Predicted effects of substitutions in an antibody against a DUF5348 domain protein

What is the target? It is a DUF5348 domain-containing protein from Eubacteriales, a domain of unknown function, and the sequence shown may be one domain of it. The binder is an antibody Fv, one heavy and one light variable domain. Every structure and every binding outcome described here is computed; nothing has been measured.

Target sequence: MKKALQIEYEPERDRLTLDGWDIHCGQPLEVLLPDQLNGGTWREISIEYSYAKGWYIPGHQEVNPIGLWAREREV

Starting binder: VH: EVQLVQSGAEVKKPGESLKISCKGSGYDFTYYYIHWVRQAPGQRLEWMGSIDTDDGATAYNQKFKDRFVFSLDTSVSTAYLQISSLKAEDTAVYYCARQNNGFLLYWGQGTTVTVSS VL: DIQMTQSPSSVSASVGDRVTITCSASQGIVYYLNWYQQKPGKAPKLLIYHASNLLSGVPSRFSGSGSGTDFTLTISSLQPEDFATYYCQYLYDDLGTFGGGTKLEIK

Modelled complex:
């Protein structure tokens, strides 16, 4: 069972990390997305980067990846 | 270490032109937008616009769409701000800054431009 | 076209005071709001990004809050070195807009 940890960000490297490891674009993760009804819902997503938008979750532009609870997908 | 180094101060007369350089080092220059920000003496920061260092696409604040041109020379990791037909009100400090994930962490030292008769 | 309205334009306060600066956007901007400190003759210095994230090395007395249209920068216990002008900035995609600035004077 993978522990959930908060996504961290290193501004000087411009890198997101989980448990000290760089998160790669397209890497599948489960993150706890906000949900007013349930206090959050675990979703399988990937995090992407664009030069204009920076780090983002496709389809969830309102959600900042930094500080989200995330875990690696169970195999 | 990431640095943005701007060209030196300019003293100009009305009607002249100038070109300010902003050289980036310590990173892959084409991966990050460059923004230009103006500050007239004693005044607030004004966003002038940005340039995509990968393809050269520009976005200008409407106030600065006339006489102000952003350009690049990626072979020397440098962004440029060209100002033509200088006016006294162009007297200001001009900053370049690198966009990081929706914020401006790295700034040039500023280029002071004085336009006077 | 998004406008940033920052208030107050100036504030005078004593060491140890709690200071709050506000920034309002003309439209919802989610969390794309940054705070900068600028001292005379210097380039602006980032304090807080994405509304509430404190840059490493910035003292913990600085905090940011808000989302949508209304944002605040708070200094919980003012120090002498906090004399400066503070700017909010919306930055999203290839567009950025600064607030009008707040000059903080220490008494």
């Amino acid at each position: 069972m993978k522990k959930a940890l908060q996504i961290e960000y290193e501004p000087e490297r411009d890198r997101l990390t989980l448990d000290g490891w760089d998160i790669h674009c397209g890497q599948p993760l489960e993150v706890l997305l906000p949900d007013q009804l349930n206090g959050g819902t675990w979703r399988e997503i990937s995090i992407e980067y664009s030069y204009a938008k920076g780090w983002y979750i496709p389809g969830h532009q309102e959600v900042n990846p930094i500080g989200l609870w995330a875990r690696e997908r169970e195999v | 270490e990431v640095q943005l180094v701007q060209s030196g101060a300019e003293v100009k007369k009305p009607g002249e032109s100038l070109k300010i350089s902003c050289k980036g080092s310590g990173y892959d220059f084409t991966y990050y937008y460059i923004h230009w920000v103006r500050q007239a003496p004693g005044q607030r920061l004004e966003w002038m616009g940005s340039i995509d260092t990968d393809d050269g696409a520009t976005a200008y604040n409407q106030k600065f769409k006339d006489r102000f041109v952003f350009s690049l020379d990626t072979s020397v990791s440098t962004a440029y701000l060209q100002i033509s037909s200088l006016k006294a009100e162009d007297t200001a400090v001009y900053y370049c800054a690198r966009q990081n994930n929706g914020f401006l962490l790295y700034w040039g030292q500023g280029t002071t431009v004085t336009v006077s008769s | 076209d998004i406008q940033m309205t920052q208030s107050p334009s100036s504030v005078s306060a004593s060491v140890g005071d709690r200071v709050t600066i506000t920034c309002s956007a003309s439209q919802g901007i989610v969390y794309y709001l940054n705070w900068y400190q600028q001292k005379p003759g210097k380039a602006p210095k980032l304090l807080i990004y994405h509304a509430s994230n404190l840059l490493s090395g910035v003292p913990s007395r600085f905090s940011g809050s808000g989302s949508g249209t209304d944002f605040t920068l708070t200094i919980s216990s003012l120090q002498p070195e906090d004399f400066a002008t503070y700017y909010c900035q919306y930055l999203y995609d290839d567009l950025g807009t600064f607030g009008g600035g707040t000059k903080l004077e220490i008494k």

Residues are numbered sequentially along each chain shown, not by an antibody scheme.

Where does the antibody sit? The modelled site combines strand residues (Tyr9, Asp14, Arg15, Tyr49, Lys53, Gly54, Trp55) with loop residues (Pro11, Glu12, Arg13, Tyr51, Ala52, Gln61, Glu62, Val63, Asn64, Ile66). It offers aromatic rings, exposed backbone and charges of both signs. Each candidate below is compared with the working design, meaning the best version so far, which at first is the starting binder.

Suppose heavy Asn101Phe + light Asp93Trp were introduced into the binder. What would happen to its binding? Heavy Asn101, in CDR-H3, packs on target Tyr9 and Trp55, and its side chain hydrogen-bonds to the backbone of Trp55. Light Asp93, in CDR-L3, pairs backbone to backbone with target Ala52.
Result: It would probably weaken by a large margin, so the working design stays as it is. Neither new side chain settles into a reliable modelled position. Phe cannot replace the hydrogen bond of the Asn side chain, which may contribute, but the two substitutions cannot be judged separately.

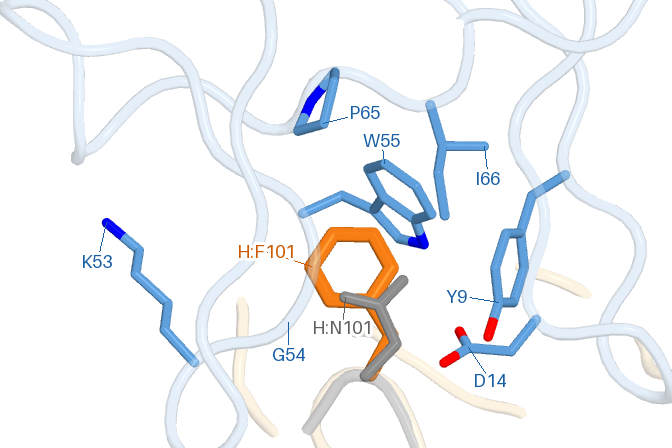
Close-up of heavy Asn101Phe, with the old side chain in gray, the new one in orange and target residues, including Tyr9 and Trp55, in blue. Here and below, any dashes link polar atoms that lie close in one sampled model; a bond that most other predictions lack is treated as absent in the text.

What consequence does heavy Tyr31Thr have for the binding of the binder to the target? Heavy Tyr31, in CDR-H1, packs on target Tyr51.
Result: Binding is predicted to become stronger, and Thr31 joins the working design. The smaller Thr still packs on Tyr51, while heavy Asp54 loses its own contact with that residue. The contacts alone do not explain the gain; perhaps a large ring is simply more than this spot needs.

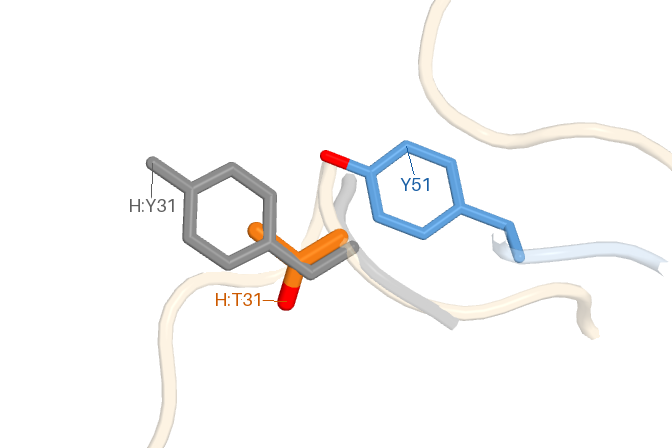
Close-up of heavy Tyr31Thr beside target Tyr51.

Is this binder improved by heavy Thr31Trp? The same position is tested again, now starting from the Thr that packs on target Tyr51.
Result: It appears not; predicted binding worsens, and Thr31 stays. Trp makes only marginal contact with target Arg15 and Tyr51, although heavy Asp54 regains its packing on Tyr51. The likely reason is size: the bulky double ring finds no good resting place here.

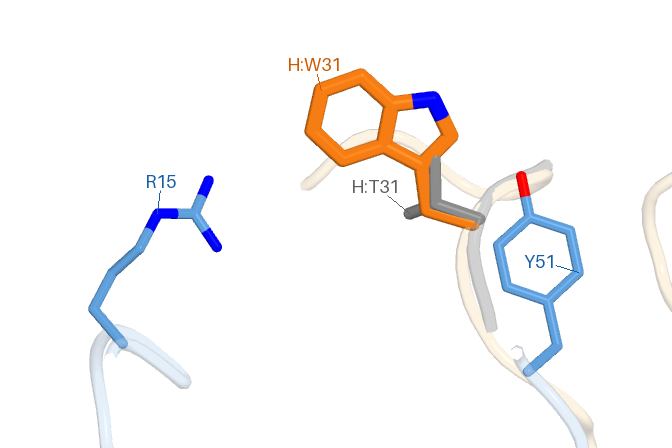
Close-up of heavy Thr31Trp with target Arg15 and Tyr51.

Is light Tyr49Val + light Asp93Asn an upgrade? Light Tyr49, a framework residue, packs on target Tyr9 and Pro11. Light Asp93 keeps its backbone pairing with target Ala52 and also forms a salt bridge with target Lys53.
Result: No, a downgrade, and a large one by prediction; both original residues stay. Neither replacement has a dependable modelled position. Val lacks the broad aromatic ring and Asn lacks the negative charge, so either loss could matter, and the pair does not show which does.

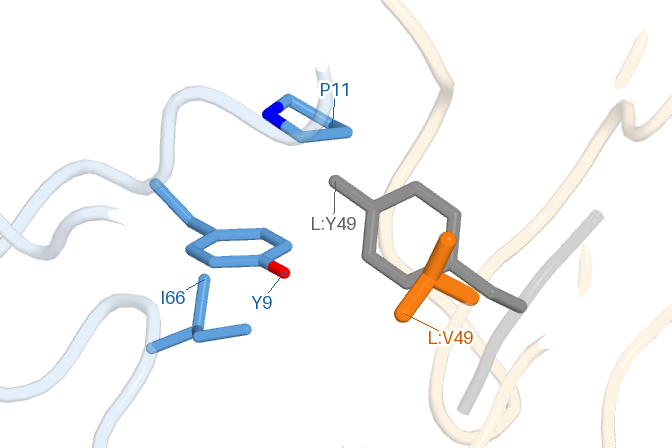
Close-up of light Tyr49Val with target Tyr9, Pro11 and Ile66.

Before I put heavy Gly102Thr + light Tyr31Phe on the order sheet, tell me: does it hurt binding to the target? Heavy Gly102, in CDR-H3, has no steady target contact. Light Tyr31, in CDR-L1, packs on target Val63 and Asn64.
Result: No, it is actually predicted to help, and both substitutions enter the working design. Thr102 now packs on target Lys53, and Phe31 keeps the contacts of the old Tyr. The backbone of heavy Asn101 gains hydrogen bonds to target Asp14 and Tyr49, and light Asp93 packs on Lys53. In exchange, heavy Gln99 loses its hydrogen bond to the backbone of Ala52, Asn101 its packing on Trp55, and heavy Leu105 its packing on Pro11. Thr offers a side chain where Gly has none, a plausible source of the gain, though the pair leaves the credit shared.

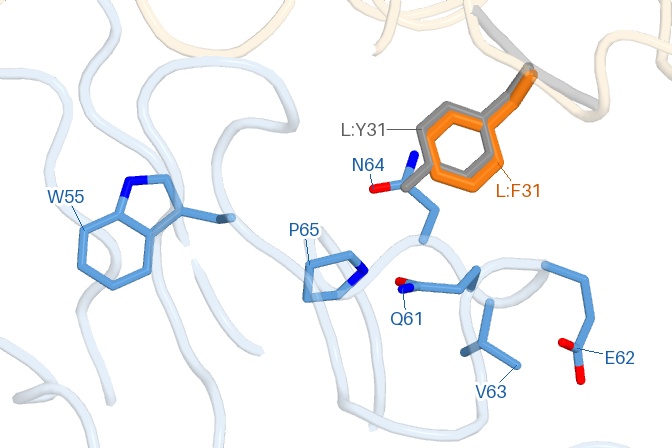
Close-up of light Tyr31Phe with target Val63, Asn64 and nearby residues.

Would you keep the heavy Thr31Ile variant or drop it? Heavy Thr31 packs on target Tyr51.
Result: Either way; predicted binding hardly shifts, and the working design keeps Thr. Ile packs on Tyr51 as well. Both side chains are fairly compact, and swapping a polar one for a greasy one seems to matter little against this ring.

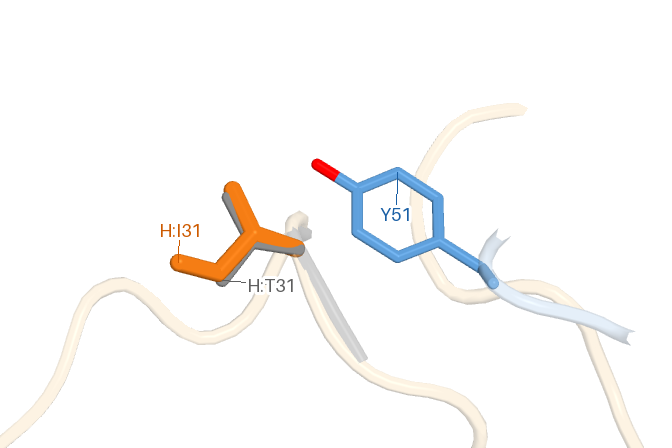
Close-up of heavy Thr31Ile beside target Tyr51.

Suppose light Tyr32Leu were introduced into the binder. What would happen to its binding? The side chain of light Tyr32, in CDR-L1, hydrogen-bonds to the backbone of target Gln61.
Result: Probably little change at all, and Tyr32 stays. Leu cannot form a side-chain hydrogen bond and has no steady contact of its own; heavy Thr102 also loses its packing on target Lys53. The inference is that the Tyr32 bond adds little to the predicted binding.

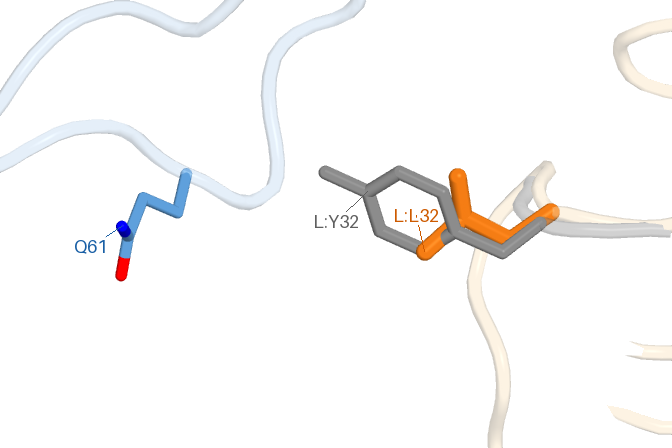
Close-up of light Tyr32Leu beside target Gln61.

What consequence does light Phe31Tyr have for the binding of the binder to the target? This reverses one earlier substitution on its own. Light Phe31 packs on target Val63 and Asn64.
Result: Practically none; predicted binding is about the same, and Phe31 stays. Tyr keeps the packing and adds a hydrogen bond to the backbone of Val63, while heavy Thr31 loses its contact with target Tyr51. The aromatic ring, common to both, is probably what counts. This also hints that heavy Thr102 brought most of the earlier paired gain.

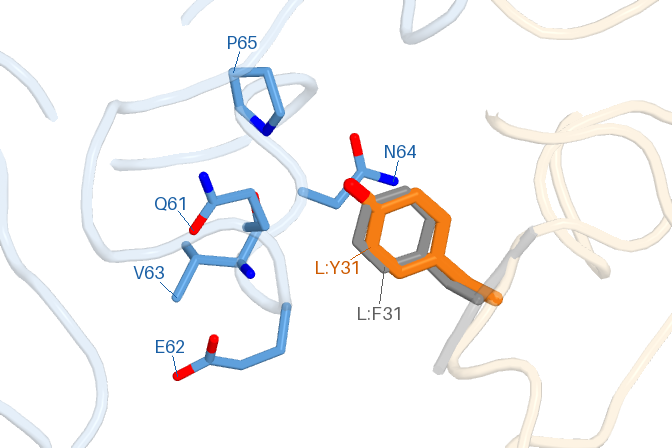
Close-up of light Phe31Tyr with target Val63, Asn64 and nearby residues.

Is this binder improved by heavy Tyr33Phe? Heavy Tyr33, in CDR-H1, packs on target Tyr51 and Ala52.
Result: It appears not; the prediction barely moves, and Tyr33 stays. Phe packs on the same two residues, though heavy Thr31 loses its contact with Tyr51. The two side chains differ only by a hydroxyl, which seems dispensable here.

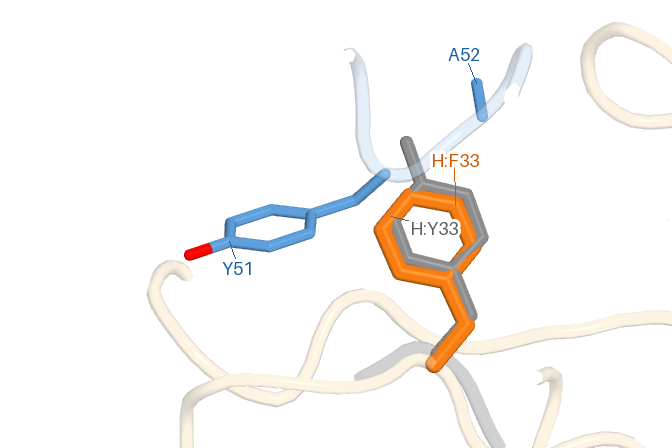
Close-up of heavy Tyr33Phe with target Tyr51 and Ala52.

Is heavy Arg98His + light Tyr92Glu an upgrade? Heavy Arg98, in CDR-H3, only grazes target Glu12. Light Tyr92, in CDR-L3, packs on target Lys53.
Result: No, a downgrade by prediction, and both original residues stay. His98 has no steady contact. Glu92 forms the salt bridge with Lys53 that opposite charges would suggest, light Asp93 forms another, and light Tyr32 moves onto Lys53 too. Elsewhere, heavy Thr31 loses Tyr51, heavy Tyr33 loses Ala52, and the backbone of heavy Asn101 loses its hydrogen bond to Asp14. The added charge pairing apparently does not repay what is lost, though the share of each substitution is unknown.

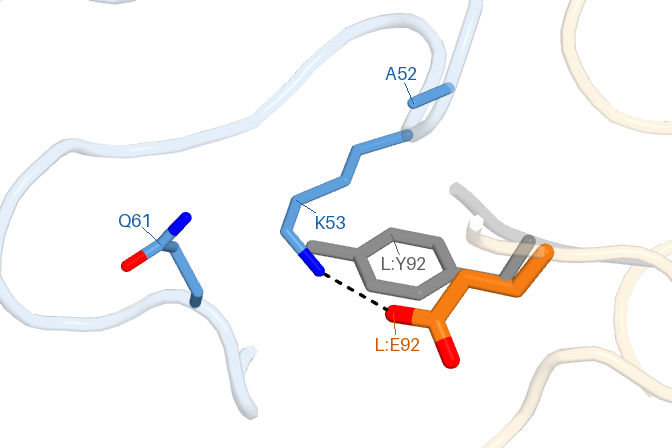
Close-up of light Tyr92Glu with target Ala52, Lys53 and Gln61.

Before I put heavy Tyr32Trp + light Ser56Tyr on the order sheet, tell me: does it hurt binding to the target? Heavy Tyr32, in CDR-H1, packs on target Asp14. Light Ser56, in CDR-L2, has no steady contact.
Result: Yes, predicted binding suffers, and neither substitution is adopted. Trp32 still packs on Asp14, and Tyr56 still touches nothing steadily. The losses lie nearby: heavy Thr31 leaves Tyr51, and heavy Asn101 gives up hydrogen bonds to Tyr49 and to the backbone of Trp55. Added bulk may disturb these neighbours, but the pair does not reveal which residue is responsible.

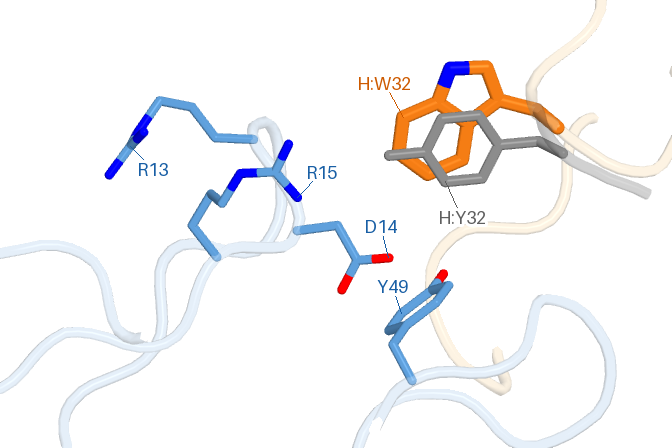
Close-up of heavy Tyr32Trp with target Arg13, Asp14, Arg15 and Tyr49.

Would you keep the heavy Tyr33Ile variant or drop it? Heavy Tyr33 packs on target Tyr51 and Ala52.
Result: Either way; predicted binding stays about level, and Tyr33 remains. Ile covers the same two residues, heavy Asp54 gains packing on Tyr51, and heavy Thr31 loses it. An aromatic ring therefore does not seem essential at this position.

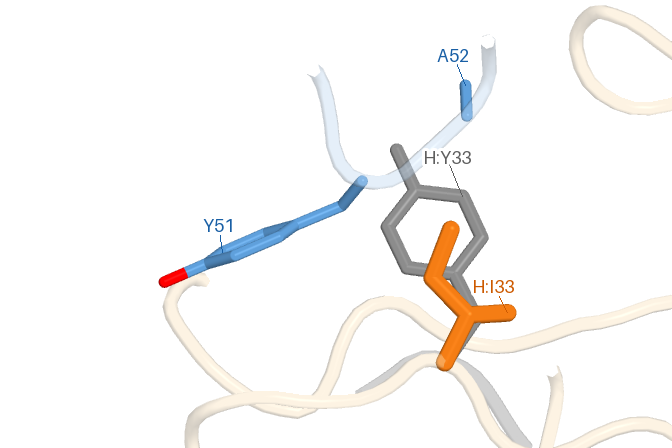
Close-up of heavy Tyr33Ile with target Tyr51 and Ala52.

Suppose heavy Thr31Asp + light Tyr32Arg + light Asn53Lys were introduced into the binder. What would happen to its binding? Heavy Thr31 packs on target Tyr51, the side chain of light Tyr32 hydrogen-bonds to the backbone of Gln61, and light Asn53, in CDR-L2, only brushes Asn64 and Ile66.
Result: It would likely improve, and all three enter the working design. Asp31 hardly meets Tyr51, but the backbone of neighbouring heavy Thr30 now hydrogen-bonds to it. Arg32 keeps the bond to the Gln61 backbone, light Tyr92 adds one to Gln61, and Lys53 packs on Ile66. The backbone bond from heavy Asn101 to Tyr49 is lost. Lys is longer than Asn, which may help it reach Ile66, but the gain belongs to the trio.

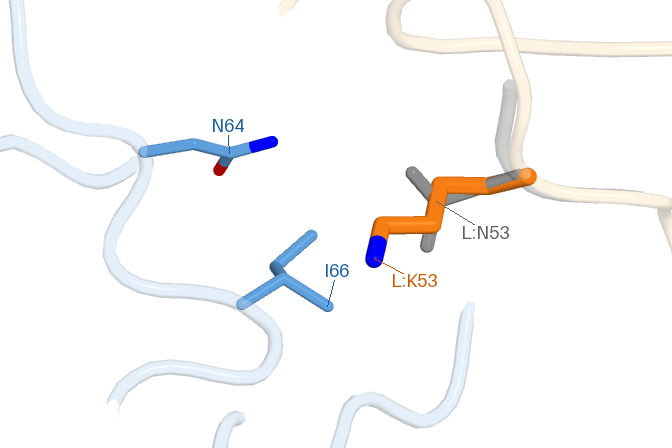
Close-up of light Asn53Lys with target Asn64 and Ile66.

What consequence does light Ser56Thr have for the binding of the binder to the target? Light Ser56 now lies at the margin of the site, just touching target Glu12.
Result: Next to none; predicted binding is about the same, and Ser56 stays. Thr makes no steady contact. A small polar residue replaces another at the edge, so little change is unsurprising.

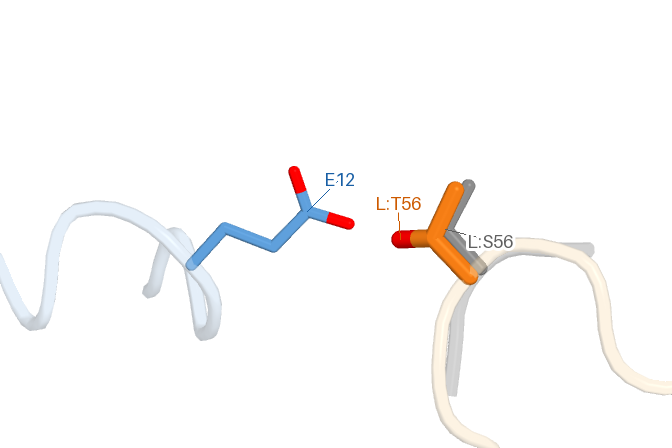
Close-up of light Ser56Thr beside target Glu12.

Is this binder improved by heavy Tyr33Arg? Heavy Tyr33 still packs on target Tyr51 and Ala52.
Result: It appears so; predicted binding improves, and Arg33 joins the working design. Arg keeps both contacts, and Tyr51 is now held by more of CDR-H2: heavy Asp52 packs on it, heavy Thr53 hydrogen-bonds to it, and so does the backbone of heavy Asp54. Light Asp93 loses its packing on Lys53. Arg brings a positive charge that can sit favourably against an aromatic ring, something neither Phe nor Ile could offer.

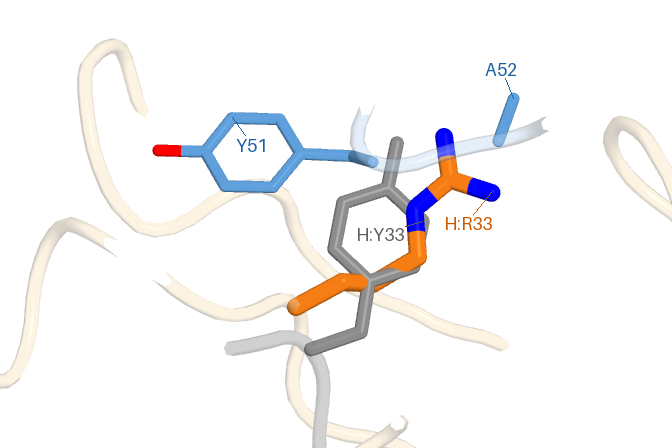
Close-up of heavy Tyr33Arg with target Tyr51 and Ala52.

Which version finishes best? The last working design does, and it is predicted to bind far better than the starting binder. It carries heavy Tyr31Asp + heavy Tyr33Arg + heavy Gly102Thr + light Tyr31Phe + light Tyr32Arg + light Asn53Lys.

Final binder: VH: EVQLVQSGAEVKKPGESLKISCKGSGYDFTDYRIHWVRQAPGQRLEWMGSIDTDDGATAYNQKFKDRFVFSLDTSVSTAYLQISSLKAEDTAVYYCARQNNTFLLYWGQGTTVTVSS VL: DIQMTQSPSSVSASVGDRVTITCSASQGIVFRLNWYQQKPGKAPKLLIYHASKLLSGVPSRFSGSGSGTDFTLTISSLQPEDFATYYCQYLYDDLGTFGGGTKLEIK

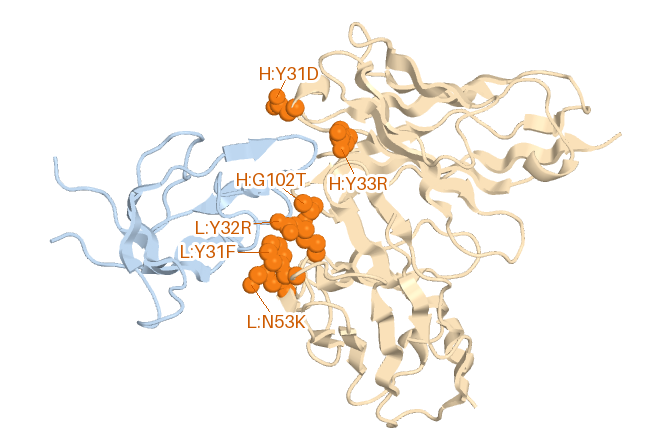
The whole final complex, with the target in pale blue, the binder in pale orange and the side chains that differ from the start as orange spheres.

What does this target want from a binder? The predictions favor surrounding target Tyr51 with the heavy chain. Position 33 tolerates Tyr, Phe or Ile but does best with Arg, while position 31 prefers something more compact than Tyr or Trp; Asp there is supported only as part of a trio. In CDR-H3, Asn101 is worth keeping for its polar contacts, and Thr102 looks useful beside Lys53. On the light chain, position 31 suits an aromatic ring, with or without a hydroxyl. Position 32 is tolerant, and Arg32 and Lys53 are promising but not individually proven. Keeping light Tyr49, Tyr92 and Asp93 is the cautious choice, since every candidate that altered them was predicted to be worse, though always in a pair. What to avoid is a bulky Trp at heavy 31, and probably at heavy 32, as well as the assumption that one new salt bridge or hydrogen bond must strengthen binding.